Swaps in a nanobody against a Selenomonas Gp49-like protein

The target, a Gp49-like PF05973 family protein from Selenomonas: MNPVYEILMTEEVDDYIASLDEHAMTNKEAKQQLKRLYYQLELLEQLGTRAPKKICRYLRDDLWELRPGDDRIIFFVWQNGTIVLLHTFSKKSQKTPVQEIRTALRKKQQWEKDFSSR

The starting binder, a 124-residue nanobody: QVQLQESGGGLVQAGGSLRLSCAASGRIGRPLTMGWFRQAPGKEREFVAAINWIIGNTYDADSVKGRFAISRDNAKNTVYLQMNSLKPEDTAVYYCAASRRLSGPTEEEQYSYWGQGTQVTVSS

Predicted starting complex, target first:
Amino acid sequence: MNPVYEILMTEEVDDYIASLDEHAMTNKEAKQQLKRLYYQLELLEQLGTRAPKKICRYLRDDLWELRPGDDRIIFFVWQNGTIVLLHTFSKKSQKTPVQEIRTALRKKQQWEKDFSSR
Amino acid sequence: QVQLQESGGGLVQAGGSLRLSCAASGRIGRPLTMGWFRQAPGKEREFVAAINWIIGNTYDADSVKGRFAISRDNAKNTVYLQMNSLKPEDTAVYYCAASRRLSGPTEEEQYSYWGQGTQVTVSS
Repeated sequence: MNPVYEILMTEEVDDYIASLDEHAMTNKEAKQQLKRLYYQLELLEQLGTRAPKKICRYLRDDLWELRPGDDRIIFFVWQNGTIVLLHTFSKKSQKTPVQEIRTALRKKQQWEKDFSSR
Repeated sequence: QVQLQESGGGLVQAGGSLRLSCAASGRIGRPLTMGWFRQAPGKEREFVAAINWIIGNTYDADSVKGRFAISRDNAKNTVYLQMNSLKPEDTAVYYCAASRRLSGPTEEEQYSYWGQGTQVTVSS
């Protein structure tokens, strides 16, 4: 199946992945988390927000969350078939804290300002 | 937009080694997949090797398996192509390419960003 979406990410999410990659050299949990994330990103690339609810959930204000293990990555669907991974945090409860959603909204707004098409 | 800059090309005798580097830069963050392609005079561009940034899987063309190795340095946003046991048939312009997709790492069409290329010449 040909991919439908491109995936972009903020520096924060890139740093999160880089940290996992570094730890995966010697830590089995980090390695498994990377594999989980890879699988979920592959599905996200193919399905976008149609990915299974176990891995992809709607939050609010056009924000979605990806659910790799005990971590969360908040994203939105941006122009021209692009998904932008905005913000990551470690889950402490079933519900996404309001502050994490607010942080992701600020990052979405900043992304749109920085990279709006003109 | 991702900008790619290759380096490390040159002239080498058969049996020798070269290491190509490709630094990625741009406003939107790193690509998910980077690869190397090559084009000899009068031939179509062909896949050489690729690596993804998430889990570090590598992909090699059959013609270079065991001789070339792709690797990455996340801190420098750089990928490397270590080329050993070089043959005159490896003479080509080598292009670095990048994709914001994980799928199709051997398919030229999946790569949206391309460097200007670096010449590798292997003399007998």

The site spanned both strands and helices. In the starting design, the binder's CDR1 loop reached target Leu8, Asp14, Trp111 and Phe115, CDR2 lay against a helical patch around target Tyr38, and CDR3 ran from target Glu6 and Ile7 across to Glu45. Numbering is sequential along each chain, not by an antibody scheme.

All structures and outcomes here were computed, and none was tested experimentally. Each variant carried one or two swaps in the binder and was compared with the parent, the best design up to that point.

1. The swap p.Trp53Arg in CDR2 had a positive predicted effect. Tryptophan had made no lasting contact, whereas arginine formed a salt bridge with target Asp14. Pairing an idle position with a nearby carboxylate probably explained the gain, and this variant became the parent.

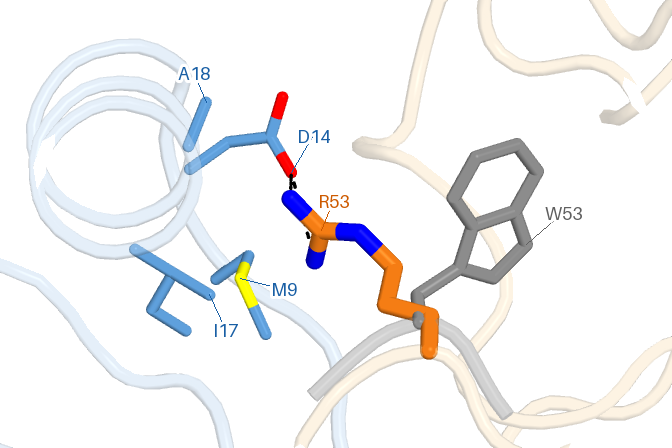
The p.Trp53Arg swap near target Asp14 and Ile17, with the old side chain gray, the new one orange and target residues blue. Each close-up shows one of several predicted models, with close polar atoms joined by dashes; the discussion ignores those that don't recur across predictions.

2. With p.Asn52Val in CDR2, the binder was predicted to bind far worse. Asparagine had rested against target Tyr38, but the valine variant could not be placed reliably on the target. Losing the polar amide, or branching close to the backbone, may have unsettled the loop. The parent stayed.

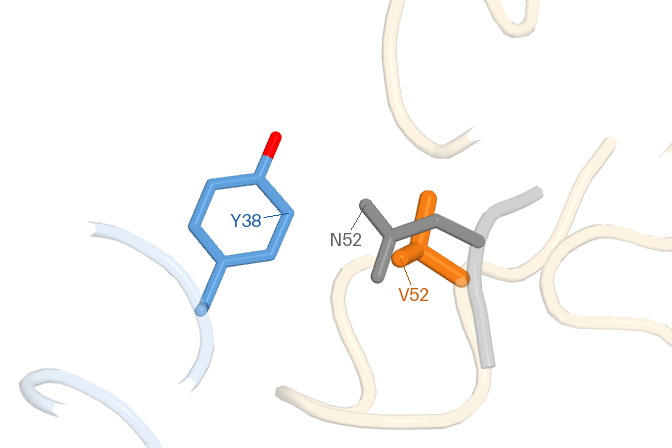
The p.Asn52Val swap beside target Tyr38.

3. In CDR1, p.Gly29Asn left predicted binding about the same. Glycine had only grazed target Met9. Asparagine leaned on target Leu8, and binder Gln110 reached target Pro3, but these added contacts brought no clear benefit and the swap was dropped.

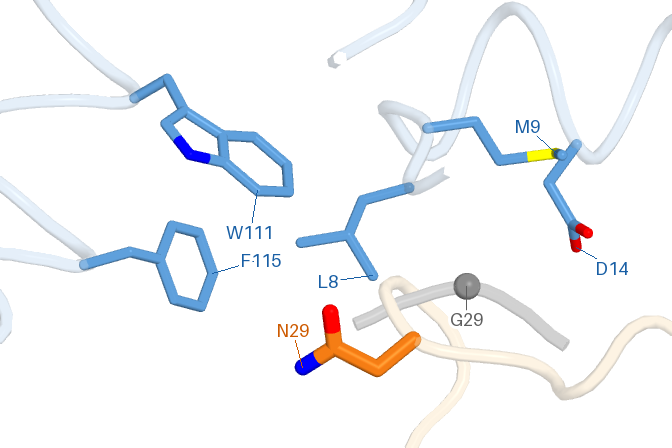
The p.Gly29Asn swap near target Leu8 and Met9.

4. The predicted effect of p.Arg27Thr, also in CDR1, was neutral. In this parent, arginine only brushed target Asp114 and Phe115, and threonine kept a faint touch on Phe115. The long, charged side chain seemed dispensable, but the parent was unchanged.

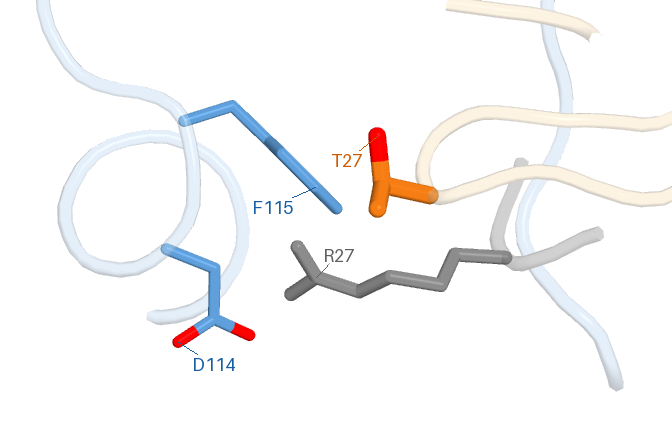
The p.Arg27Thr swap near target Asp114 and Phe115.

5. The CDR2 swap p.Asn52Gln was expected to leave affinity much as it was. Glutamine kept the contact with target Tyr38 and added a hydrogen bond to it. Binder Ser112 also bonded to target Glu6, while binder Ile54 left target Leu41. Although not adopted, glutamine fared much better than valine, suggesting that an amide suited this position.

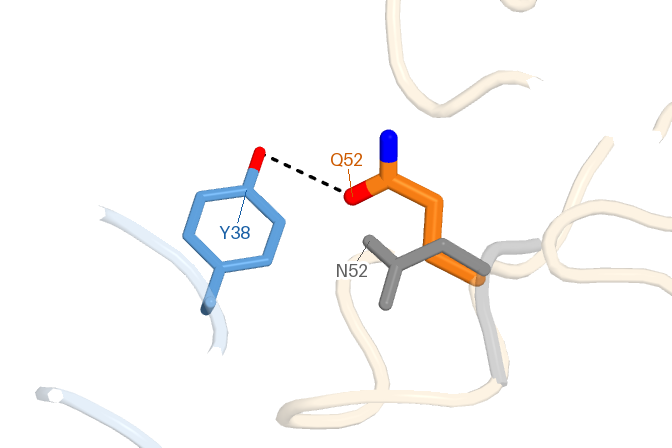
The p.Asn52Gln swap beside target Tyr38.

6. Combining p.Asn52Ile in CDR2 with p.Leu102Tyr in CDR3 had a strongly negative predicted effect. Both old residues had touched target Tyr38, and binder Leu102 had also met target Leu41 and Glu42, its backbone bonding to Glu45. No dependable complex emerged, and the pair was discarded. Isoleucine resembles the poorly tolerated valine, but the bulkier tyrosine could also have been responsible.

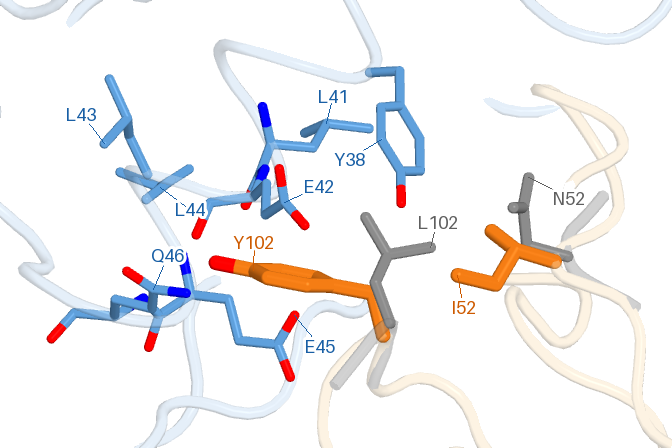
The p.Leu102Tyr and p.Asn52Ile swaps, laid onto the parent's pose, near target Tyr38, Leu41 and Glu45.

7. Together, p.Arg27Leu in CDR1 and p.Leu102His in CDR3 were expected to reduce affinity greatly. The binding position became uncertain, leaving no new contacts to interpret. Binder Arg27 had been marginal and had tolerated threonine, so suspicion fell on replacing the leucine beside target Tyr38 and Leu41 with a polar ring, though that swap was never isolated. Neither was kept.

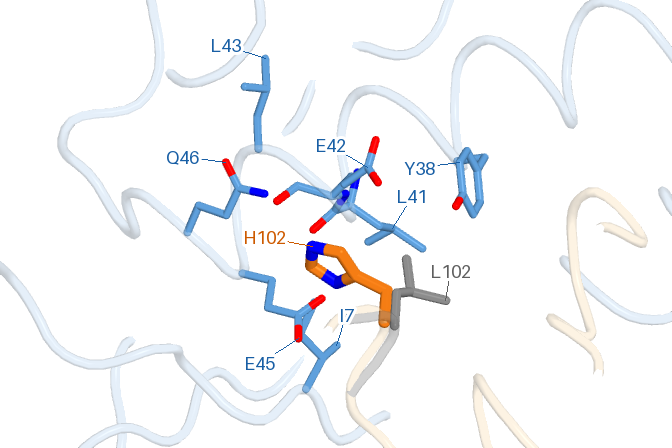
The p.Leu102His swap, laid onto the parent's pose, near target Tyr38, Leu41 and Glu42.

8. The variant with p.Arg53Val in CDR2 and p.Arg101Trp in CDR3 was predicted to bind much worse. The arginines had engaged target Asp14, and target Glu6 and Glu45, respectively, and without them no trustworthy arrangement was found. Removing two positive charges from an acidic surface was a plausible cause, as was tryptophan's bulk. The parent stood.

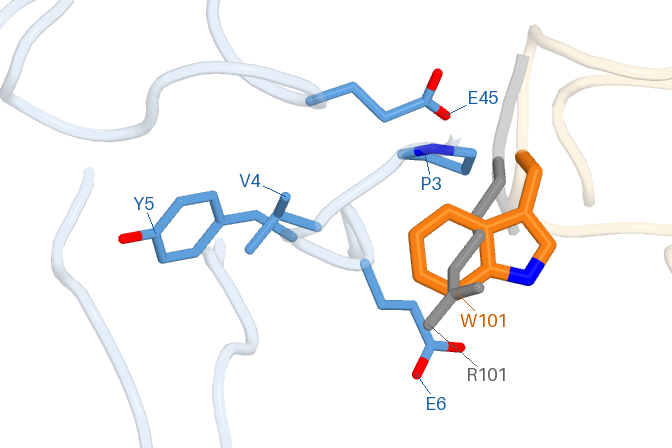
The p.Arg101Trp swap near target Glu6 and Glu45.

9. On its own, p.Arg101His in CDR3 made little predicted difference. Arginine had lain against target Glu6 and Glu45. Histidine kept Glu6, touched target Pro3 and hydrogen-bonded to the backbone of target Tyr5. A full positive charge therefore seemed unnecessary here, though the swap was not carried forward.

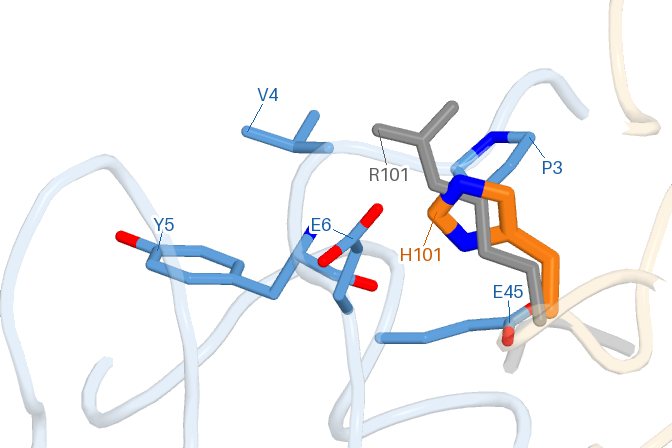
The p.Arg101His swap near target Pro3, Tyr5 and Glu6.

10. The pair p.Ile55Leu in CDR2 and p.Arg100Gly in CDR3 was expected to enhance affinity. Leucine kept isoleucine's contacts with target Leu34 and Tyr38 and extended to Lys31 and Lys35. Glycine gave up arginine's salt bridge with target Glu6 and contact with Leu8, but kept the backbone bond to target Ile7 and bonded to Glu6 through its own backbone. Binder Asn52 and Ser112 gained hydrogen bonds to target Tyr38 and Glu6, respectively, while binder Ile54 left target Leu41. Better helix coverage or a less crowded strand could each have helped, and both swaps entered the parent.

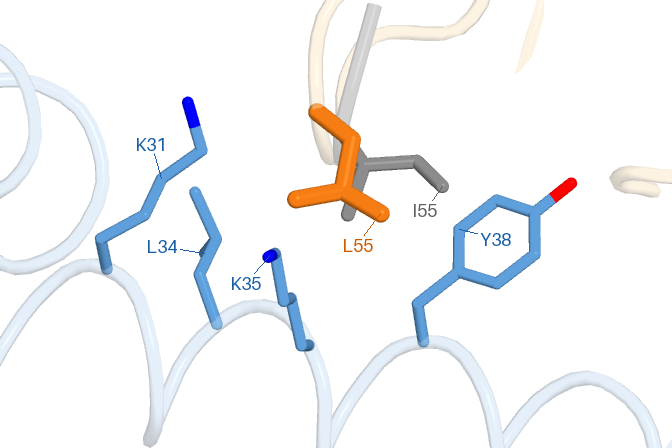
The p.Ile55Leu swap near target Lys31, Leu34, Lys35 and Tyr38.

11. For p.Ser112Gly in CDR3, the predicted effect was negligible. Serine's hydrogen bond to target Glu6 vanished, as did that of binder Gly100, but binder Tyr113 bonded to Glu6 instead, perhaps compensating. Some CDR2 contacts also shifted. The parent kept serine.

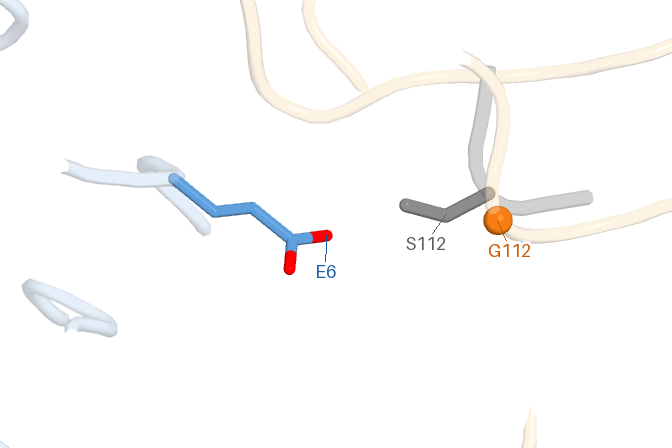
The p.Ser112Gly swap beside target Glu6.

12. With p.Ile28Thr in CDR1, the design was predicted to bind better. Threonine preserved isoleucine's contacts with target Leu8, Trp111 and Phe115 and added a backbone-to-backbone hydrogen bond with target Met9. Binder Arg30 gained a salt bridge with target Asp15, although binder Arg101 and Leu102 lost side-chain contact with target Glu45 and Leu41, respectively. The smaller branched residue may have let the loop settle against the strand. This variant became the parent.

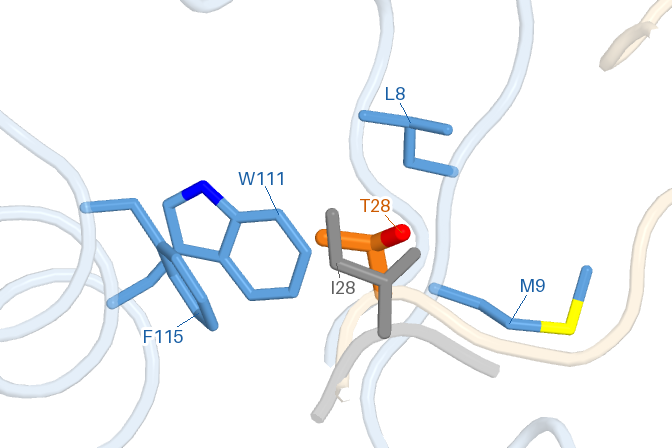
The p.Ile28Thr swap among target Leu8, Met9, Trp111 and Phe115.

13. The predicted effect of p.Ser99Asp with p.Gly100Pro, both in CDR3, was sharply negative. Serine had skimmed target Glu6, and aspartate made no lasting contact. Proline kept the backbone bond to target Ile7 but, lacking an amide hydrogen, could not reproduce glycine's bond to Glu6. Binder Ser112 lost Glu6 too, and binder Arg101 and Gln110 left target Pro3. Loop stiffening or the added negative charge may have been to blame, and both swaps were dropped.

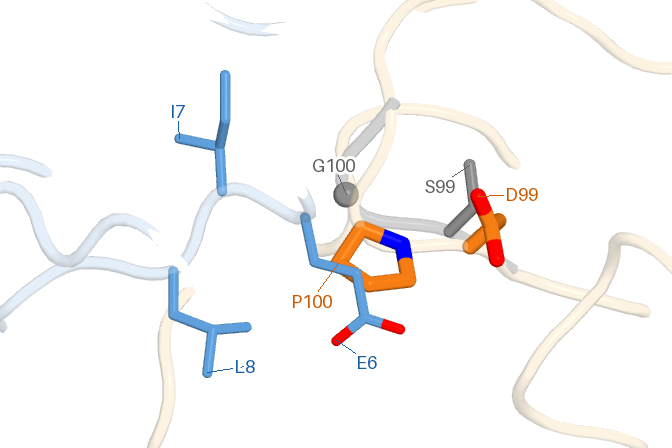
The p.Gly100Pro and p.Ser99Asp swaps along target Glu6, Ile7 and Leu8.

14. In CDR1, p.Gly29Val was expected to reduce affinity. In this parent, glycine made a backbone hydrogen bond with target Met9. Valine lost it and pressed against target Leu8, Trp111 and Phe115, while binder Thr28 lost both Leu8 and its own Met9 bond. The side chain apparently displaced its neighbor, and new contacts by binder Arg30 and Leu32 with target Met9 did not make up for it. Glycine stayed.

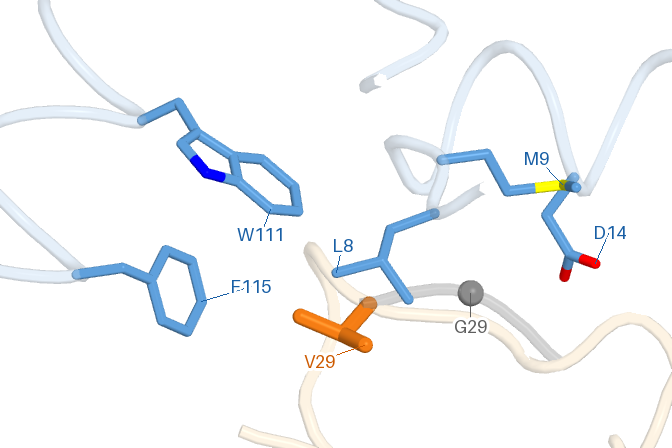
The p.Gly29Val swap near target Leu8, Met9, Trp111 and Phe115.

15. The p.Tyr113Asp variant, in CDR3, was predicted to bind worse. Tyrosine had made only glancing contact with target Glu6 and Leu8, but aspartate put a negative charge close to Glu6, probably causing repulsion. Binder Arg30 also lost its salt bridge with target Asp15. The swap was set aside.

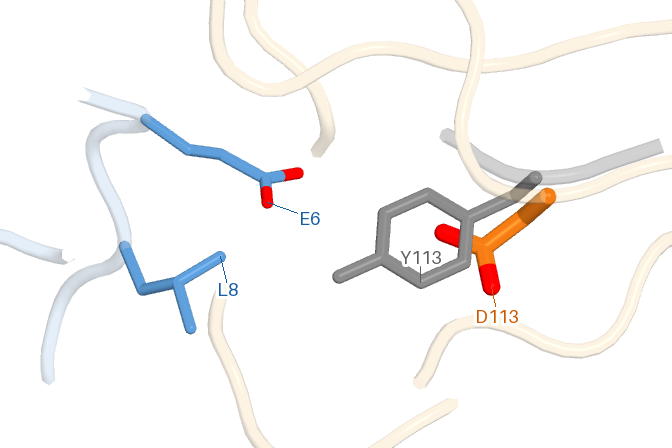
The p.Tyr113Asp swap near target Glu6 and Leu8.

16. Pairing p.Ile54Glu in CDR2 with p.Ser112Asn in CDR3 had a negative predicted effect. Isoleucine had nestled against target Ile17, Leu34 and Tyr38. Glutamate kept only Tyr38 and sat near the like charge of target Glu42, while binder Leu55 lost target Leu34 and Tyr38. Asparagine preserved serine's bond to target Glu6, so the charge in a hydrophobic patch was the likelier, though unproven, cause. The parent remained.

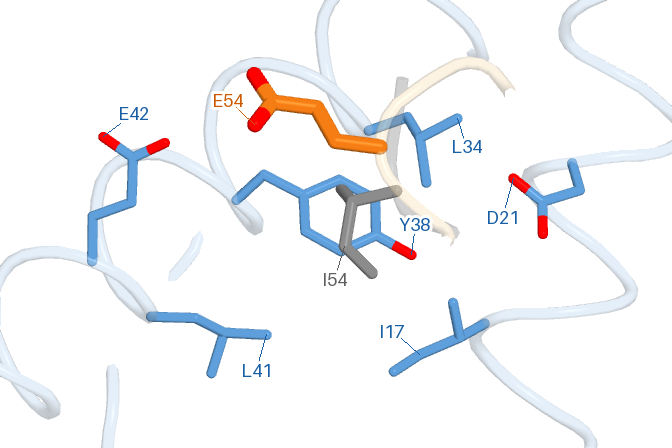
The p.Ile54Glu swap near target Ile17, Leu34, Tyr38 and Glu42.

17. Affinity was expected to fall with p.Gly29Leu in CDR1. Leucine touched target Leu8 and Trp111, but, as with valine, the Met9 backbone bonds from binder positions 28 and 29 disappeared, and binder Thr28 left Leu8. Asparagine had been tolerated before Thr28 was introduced, so glycine may have mattered mainly once those bonds had formed. It was retained.

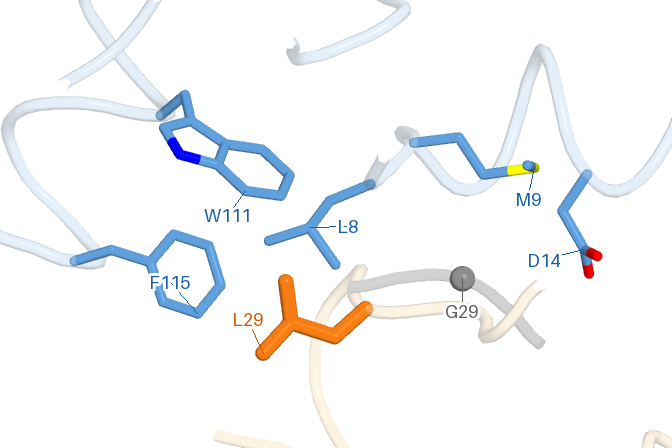
The p.Gly29Leu swap near target Leu8, Met9 and Trp111.

18. With p.Gly29Lys in CDR1 and p.Ser99Ile in CDR3, the binder was predicted to bind far worse. Lysine lay against target Leu8, Trp111 and Phe115, again at the expense of the Met9 backbone bonds, and binder Arg30 lost target Asp15. Isoleucine, like serine, hardly reached target Glu6. The contacts did not explain why this loss exceeded those with valine or leucine, and the parent was kept.

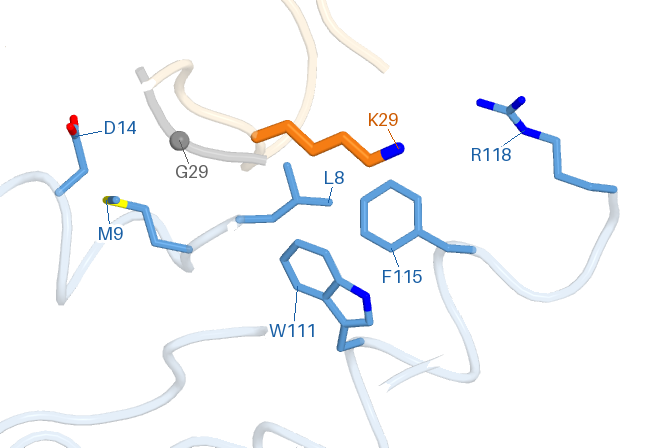
The p.Gly29Lys swap near target Leu8, Met9, Trp111 and Phe115.

The best design overall was variant 12, carrying p.Ile28Thr, p.Trp53Arg, p.Ile55Leu and p.Arg100Gly. It was predicted to bind far better than the start, with a confidently modelled interface.

Its sequence: QVQLQESGGGLVQAGGSLRLSCAASGRTGRPLTMGWFRQAPGKEREFVAAINRILGNTYDADSVKGRFAISRDNAKNTVYLQMNSLKPEDTAVYYCAASGRLSGPTEEEQYSYWGQGTQVTVSS

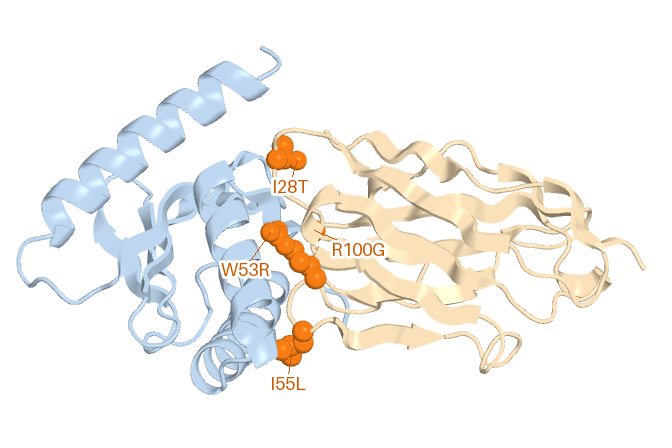
The final complex, with the target pale blue, the binder pale orange and side chains that differ from the start as orange spheres.

Against this target, the predictions favored a binder whose backbone paired with the strand: Thr28 and Gly29 with target Met9, and Gly100 with target Glu6 and Ile7. Threonine at binder position 28 also covered target Leu8, Trp111 and Phe115, and was best accompanied by glycine at 29. Arginines at binder positions 30 and 53 complemented the acidic patch at target Asp14 and Asp15. Around target Tyr38, the favored residues were aliphatic at binder positions 54, 55 and 102, with an amide at 52, while binder Leu102 and Ser103 hydrogen-bonded to target Glu45. Positions 27, 101 and 112 each tolerated a substitution.

The predictions disfavored valine at binder position 52, larger residues at 29 alongside Thr28, and an acidic residue at 113 near target Glu6. On weaker evidence from paired swaps, they also argued against acids at 54 or 99, proline at 100, and rings at 102.